Mutating a minibinder against a DUF892 family protein

The target is a DUF892 family protein from Actinomycetes.

Target sequence: MKDGIAHTLRALHHGERRLERDLVAVSERHAGEHEVHHVATDLAAWSREHAGRLAEFAAAEGLRLDDDRPAPPPGEGPEGLLLLHDLRALHLAATENSLYWEMLAQVARATRDERLLELASDCHPQTLRQMRWTDTLIKQVSPQVLTSL

Starting binder: QIDAKELKHEFDDFFDFLFKNSGFLTDDELLRIFDVFFDTFYERIKSFRKKDKEEGKELFNHFYDKAYLFVRQLDNGELKDYFYDFFFRIRKQ

All structures and binding effects here are computed, and would need experiments to confirm them.

1. The first candidate combined K57->V, Y68->V and D81->E in the binder. K57 had formed a salt bridge with target E33, Y68 had touched H38 and hydrogen-bonded to D42, and D81 had rested against R129. Predicted affinity decreased, and the binder could not be placed reliably. Valine can make neither polar interaction, which may explain the drop.

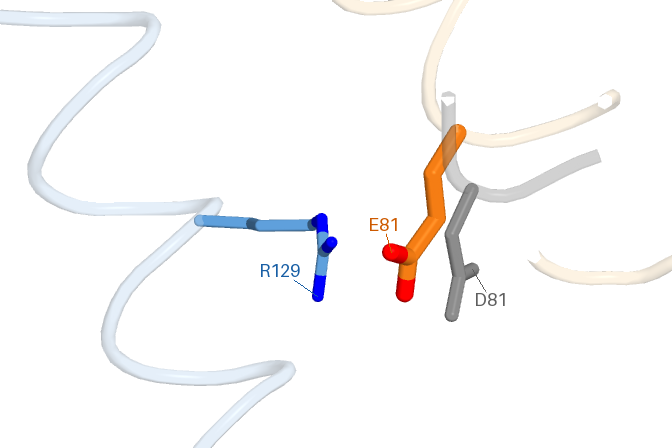
D81->E overlaid on the earlier pose near R129, with the old side chain gray, the new one orange and target residues blue. Here and below, any dashes link polar atoms that lie close in one sampled model; the discussion ignores those that don't recur across predictions.

2. Next came F60->K, A67->M and Y68->H. F60 had leaned on target E35, Y68 had engaged H38 and D42, and A67 had no lasting contact. Predicted affinity increased, making this the best design so far. K60 formed a salt bridge with E35, H68 hydrogen-bonded to both H38 and D42, and M67 stayed uninvolved. Lysine plausibly suits an acidic neighbor better than phenylalanine does, though the three mutations share the credit.

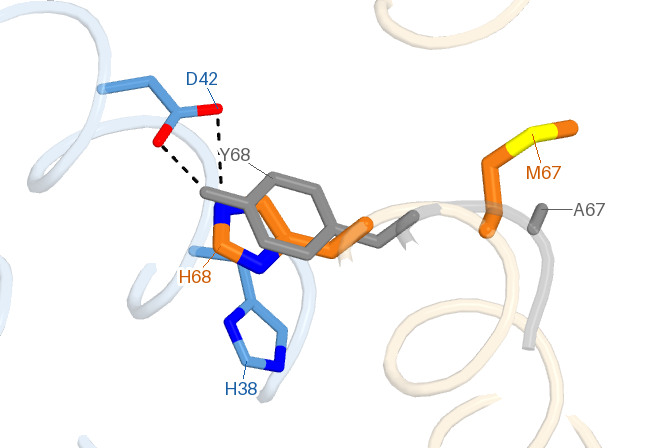
Y68->H and A67->M with target H38 and D42.

3. K57->R, Y84->V and F88->A were tried on that design. K57 had only grazed target G32, Y84 had hydrogen-bonded to D42 and touched W46, and F88 had packed against V39 and W133. Predicted affinity fell sharply, with no dependable pose. Removing two aromatic rings probably left a hydrophobic patch poorly covered.

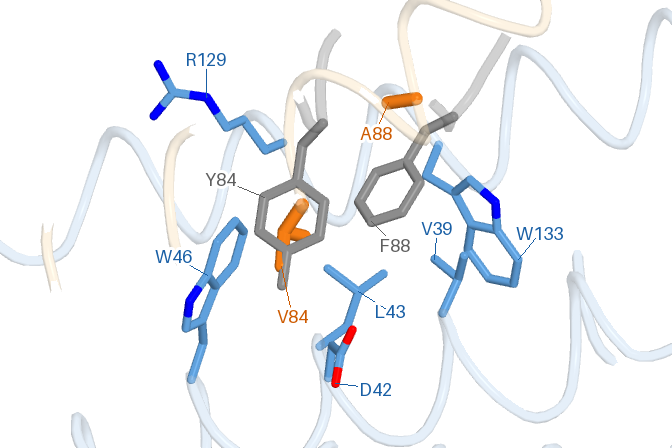
Y84->V and F88->A with target V39, D42, L43, W46, R129 and W133.

4. This candidate joined F88->A with K60->D, D81->M and Q93->N. Besides F88's packing, K60 had paired with target E35 and D81 had touched R129, while Q93 had no steady partner. There was a large decrease in predicted affinity, and the placement was uncertain. Aspartate at 60 would face a like charge, perhaps compounding the missing ring.

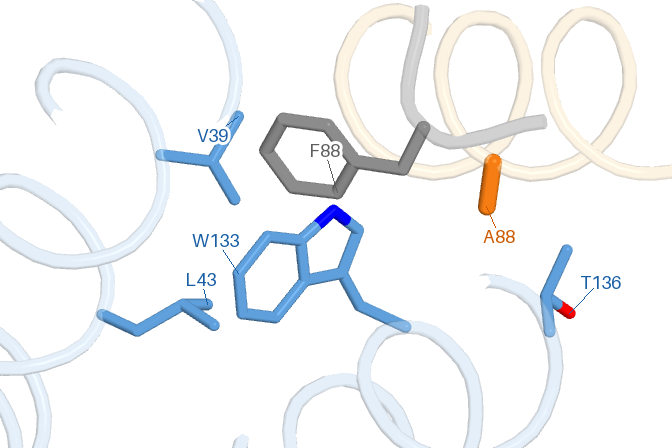
F88->A with target V39, L43, W133 and T136.

5. D65->H alone changed a helix 3 residue that had hydrogen-bonded to target H34 and H38. Predicted affinity dropped steeply, and no convincing complex emerged. A compact carboxylate can accept hydrogen bonds from both histidines, an arrangement a bulkier ring probably could not copy.

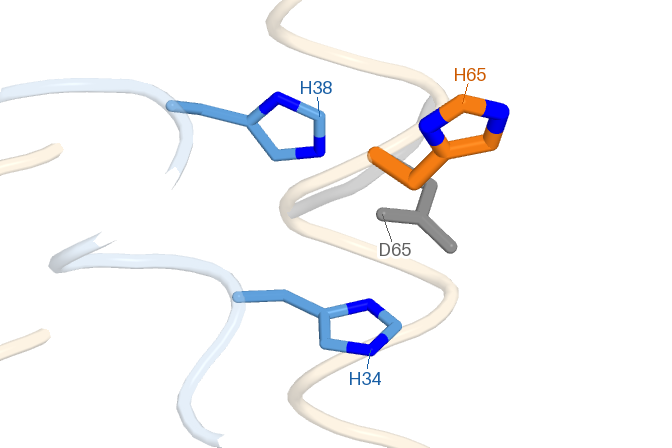
D65->H overlaid on the earlier pose beside target H34 and H38.

6. Y64->P, F88->V and I90->F altered residues that had lain against target E35, the V39/W133 pair and R132, respectively. The result was much lower predicted affinity and an unresolved pose. Proline may have distorted helix 3, and valine offers less packing surface than phenylalanine.

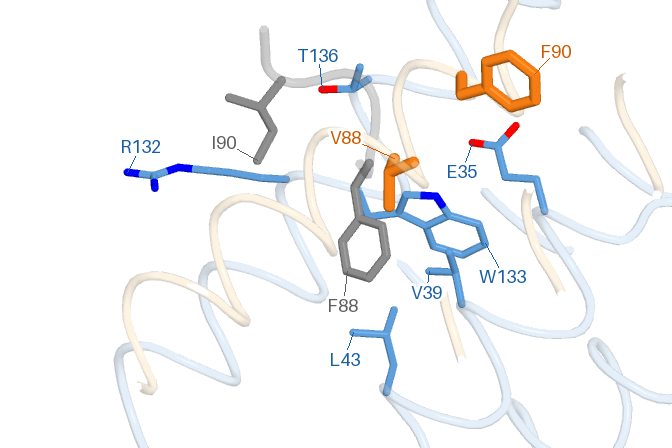
F88->V and I90->F overlaid on the earlier pose, with target E35, V39, L43, R132, W133 and T136.

7. N61->S came with D81->W and F87->M. N61 had hydrogen-bonded to the backbone of target G32 and H34, D81 had touched R129, and F87 had contacted V39. Predicted affinity decreased greatly, leaving the binding position unclear. Serine may be too short to bridge those backbone groups, but either companion mutation could have contributed.

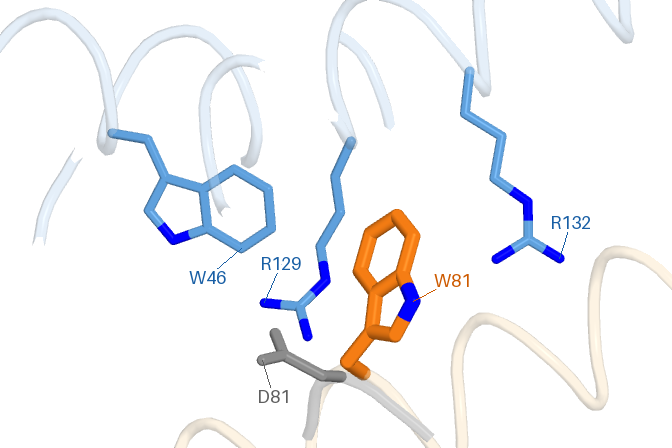
D81->W with target W46, R129 and R132.

8. D65->E lengthened the partner of target H34 and H38 by one carbon while keeping its charge. Predicted affinity plunged, and the model found no trustworthy pose. Charge alone was apparently insufficient: the histidines seem to need the carboxylate at aspartate's reach.

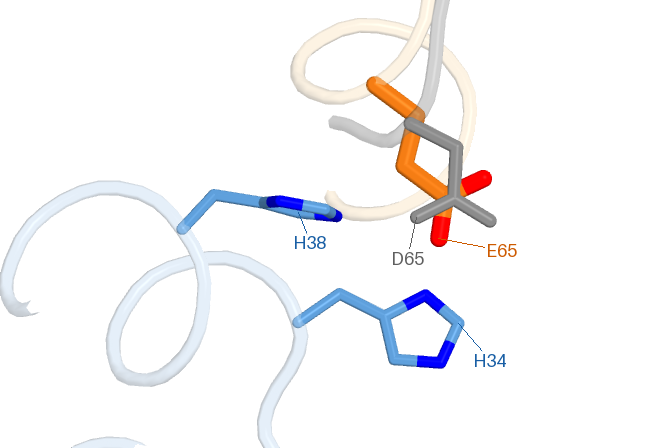
D65->E between target H34 and H38.

9. N61->K replaced the amide that had bonded to the target backbone at G32 and H34. This gave a large loss of predicted affinity and no reliable placement. Asparagine both donates and accepts hydrogen bonds at short range, which the long, donor-only lysine probably could not reproduce.

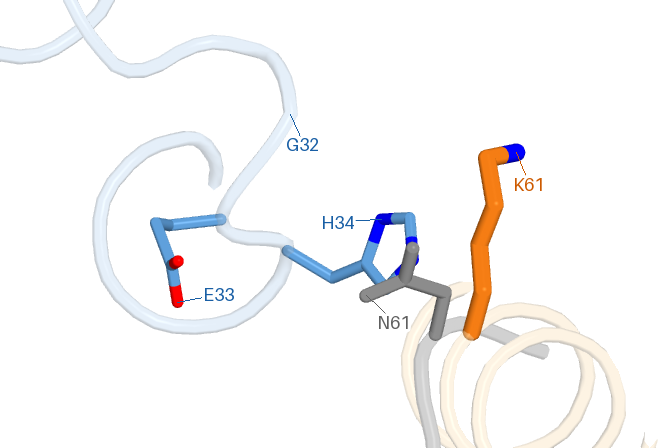
N61->K near target G32, E33 and H34.

10. K57->Q, F87->L and F88->S were combined. K57 had brushed target G32, both phenylalanines had touched V39, and F88 had also met W133. Predicted affinity was far lower, with the pose in doubt. As in the earlier candidates lacking F88, lost aromatic packing was a likely contributor.

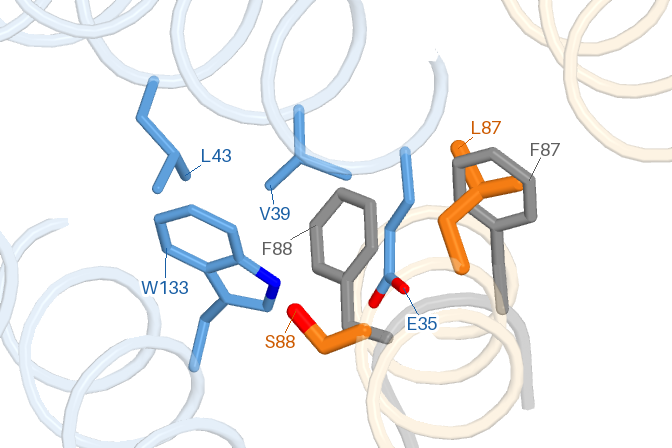
F88->S and F87->L overlaid on the earlier pose, with target E35, V39, L43 and W133.

11. This candidate carried K57->L, N61->A, D65->N and I90->V. N61 and D65 had supplied hydrogen bonds to target G32, H34 and H38, while K57 had skimmed G32 and I90 had touched R132. Predicted affinity decreased substantially, and no clear binding arrangement remained. Losing the amide at 61 and the charge at 65 may have undone that network.

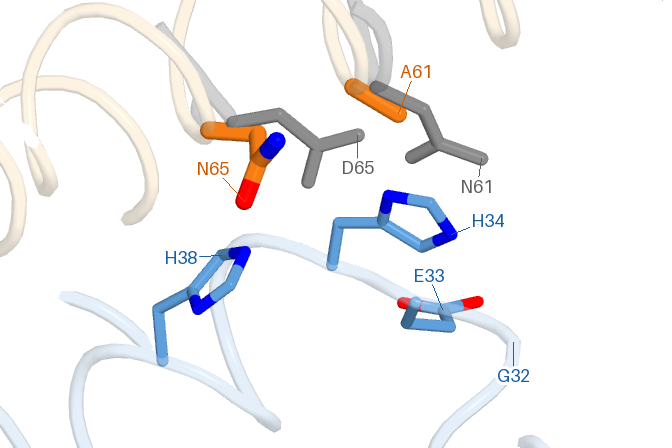
N61->A and D65->N overlaid on the earlier pose, with target G32, E33, H34 and H38.

12. Y64->L exchanged the ring resting on target E35 for a branched aliphatic group. Predicted affinity fell a long way, and the binder had no dependable position. One packing contact hardly explains so large an effect, though a flat ring may matter here.

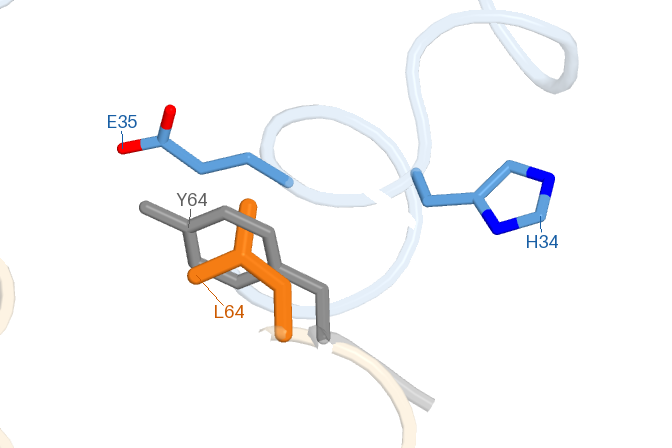
Y64->L beside target H34 and E35.

13. Y64->F was accompanied by G56->A, K80->R and K92->E. Of the four, only Y64 had steadily touched the target, at E35. Predicted affinity rose, and this became the best design so far. F64 packed against H34 and E35, E92 formed a salt bridge with R132, and A56 and R80 made no lasting contact. Binder D81 gained a hydrogen bond to Q126, while H68 lost its bond to D42, and F87 and I90 lost their packing. The charge reversal beside R132 plausibly helped, but no mutation was isolated.

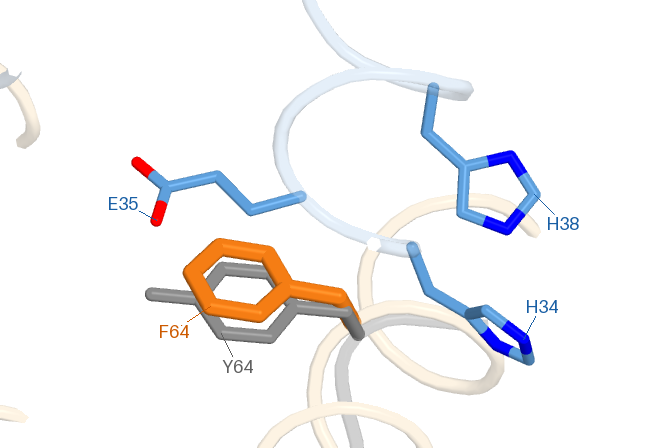
Y64->F with target H34, E35 and H38.

14. On this new background came Y42->I, R49->H and D65->M. Binder Y42 had hydrogen-bonded to target Q140, R49 had grazed Q144, and D65 had held H34 and H38. Predicted affinity dropped heavily, without a credible pose. Neither isoleucine nor methionine was likely to replace those hydrogen bonds.

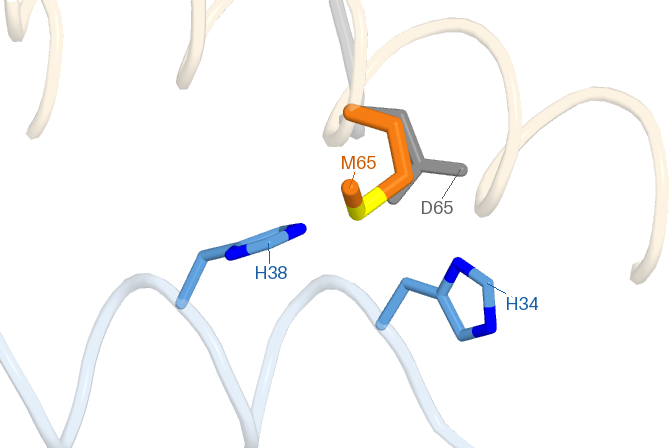
D65->M overlaid on the earlier pose beside target H34 and H38.

15. R49->H returned with D65->S, F88->K and R89->H. The arginines had only lightly touched target Q144 and R132, D65 had bonded to the histidines, and F88 had nestled among V39, L43, R129, R132 and W133. Predicted affinity declined steeply, and the pose was indeterminate. Lysine would put positive charge among hydrophobic groups and arginines, while serine probably could not span both histidines.

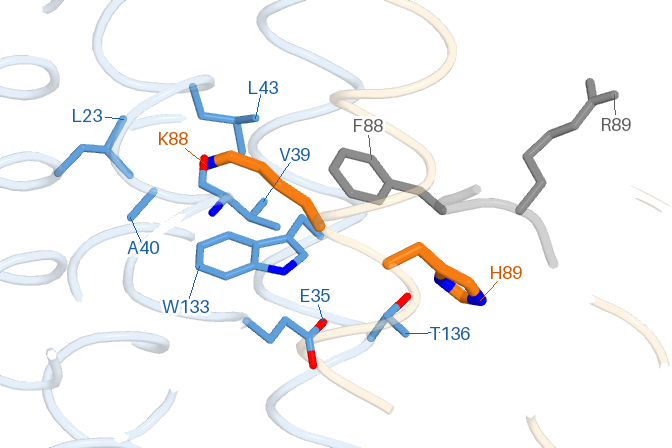
F88->K and R89->H overlaid on the earlier pose, with target L23, E35, V39, A40, L43, W133 and T136.

16. R49->Q, N61->L, D65->H and H68->E were applied together. R49 had brushed target Q144, and the other three had lined G32, H34 and H38. A large decrease in predicted affinity followed, with no secure placement. D65->H had been very costly alone, so the others' effects could not be read.

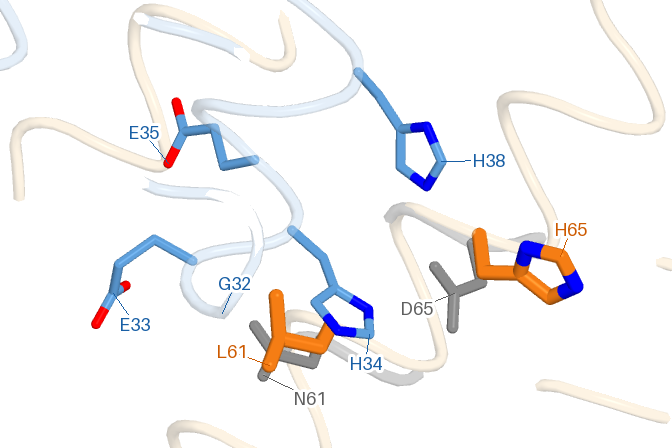
N61->L and D65->H overlaid on the earlier pose, with target G32, E33, H34, E35 and H38.

17. D81->N, D85->W and R91->N changed three charged residues on helix 4. D81 had hydrogen-bonded to target W46 and Q126, D85 had paired with R129 and R132, and R91 had engaged E35 and Q140. Predicted affinity sank markedly, and the complex was poorly defined. The loss of several salt bridges was a plausible cause.

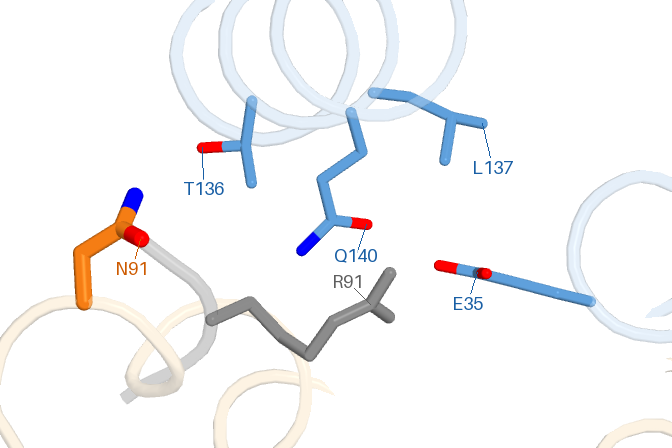
R91->N with target E35, T136, L137 and Q140.

18. F87->Y added a hydroxyl to a ring that by then had no steady target contact. Predicted affinity increased greatly, and the mutation was kept. Y87 hydrogen-bonded to target E35 and packed against E35, V39 and W133. Elsewhere, binder K60 regained its salt bridge to E35 and R72 bonded to H38, while the K57–E33, F64–H34 and D85–R129 packing or pairing contacts were lost, although D85 kept its salt bridge. The hydroxyl probably anchored the ring against the hydrophobic patch.

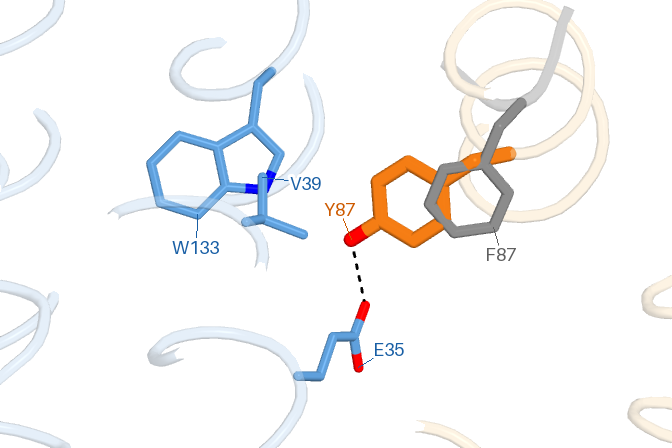
F87->Y with target E35, V39 and W133.

Candidate 18 was the best overall, with a confidently modelled interface and far higher predicted affinity than the start. It carried G56->A, F60->K, Y64->F, A67->M, Y68->H, K80->R, F87->Y and K92->E.

Final binder: QIDAKELKHEFDDFFDFLFKNSGFLTDDELLRIFDVFFDTFYERIKSFRKKDKEEAKELKNHFFDKMHLFVRQLDNGELRDYFYDFYFRIREQ

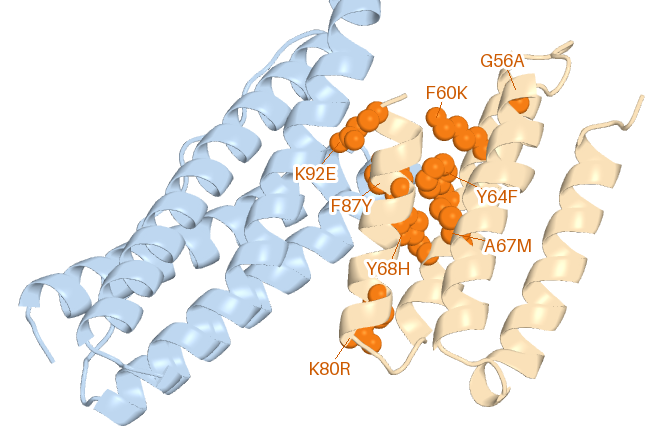
The final complex, with the target pale blue, the binder pale orange and side chains that differ from the start as orange spheres.

On binder helix 3, the predictions favor asparagine at 61 for the target's G32/H34 backbone, aspartate at 65 for H34 and H38, and an aromatic ring at 64 against E35. On helix 4, they favor Y84, Y87 and F88 over the patch formed by target V39, L43, W46 and W133, with the tyrosine hydroxyls reaching D42 and E35. Around this core, they favor complementary charges: binder K60 and R91 for target E35, R72 for D42, D85 for R129 and E92 for R132.

The clearest things to avoid are a longer or bulkier residue at 65, lysine at 61 and leucine at 64, each of which sharply lowered predicted affinity alone. Replacing the ring at 88 or removing salt bridges also looks unfavorable, though those changes were only tried alongside others.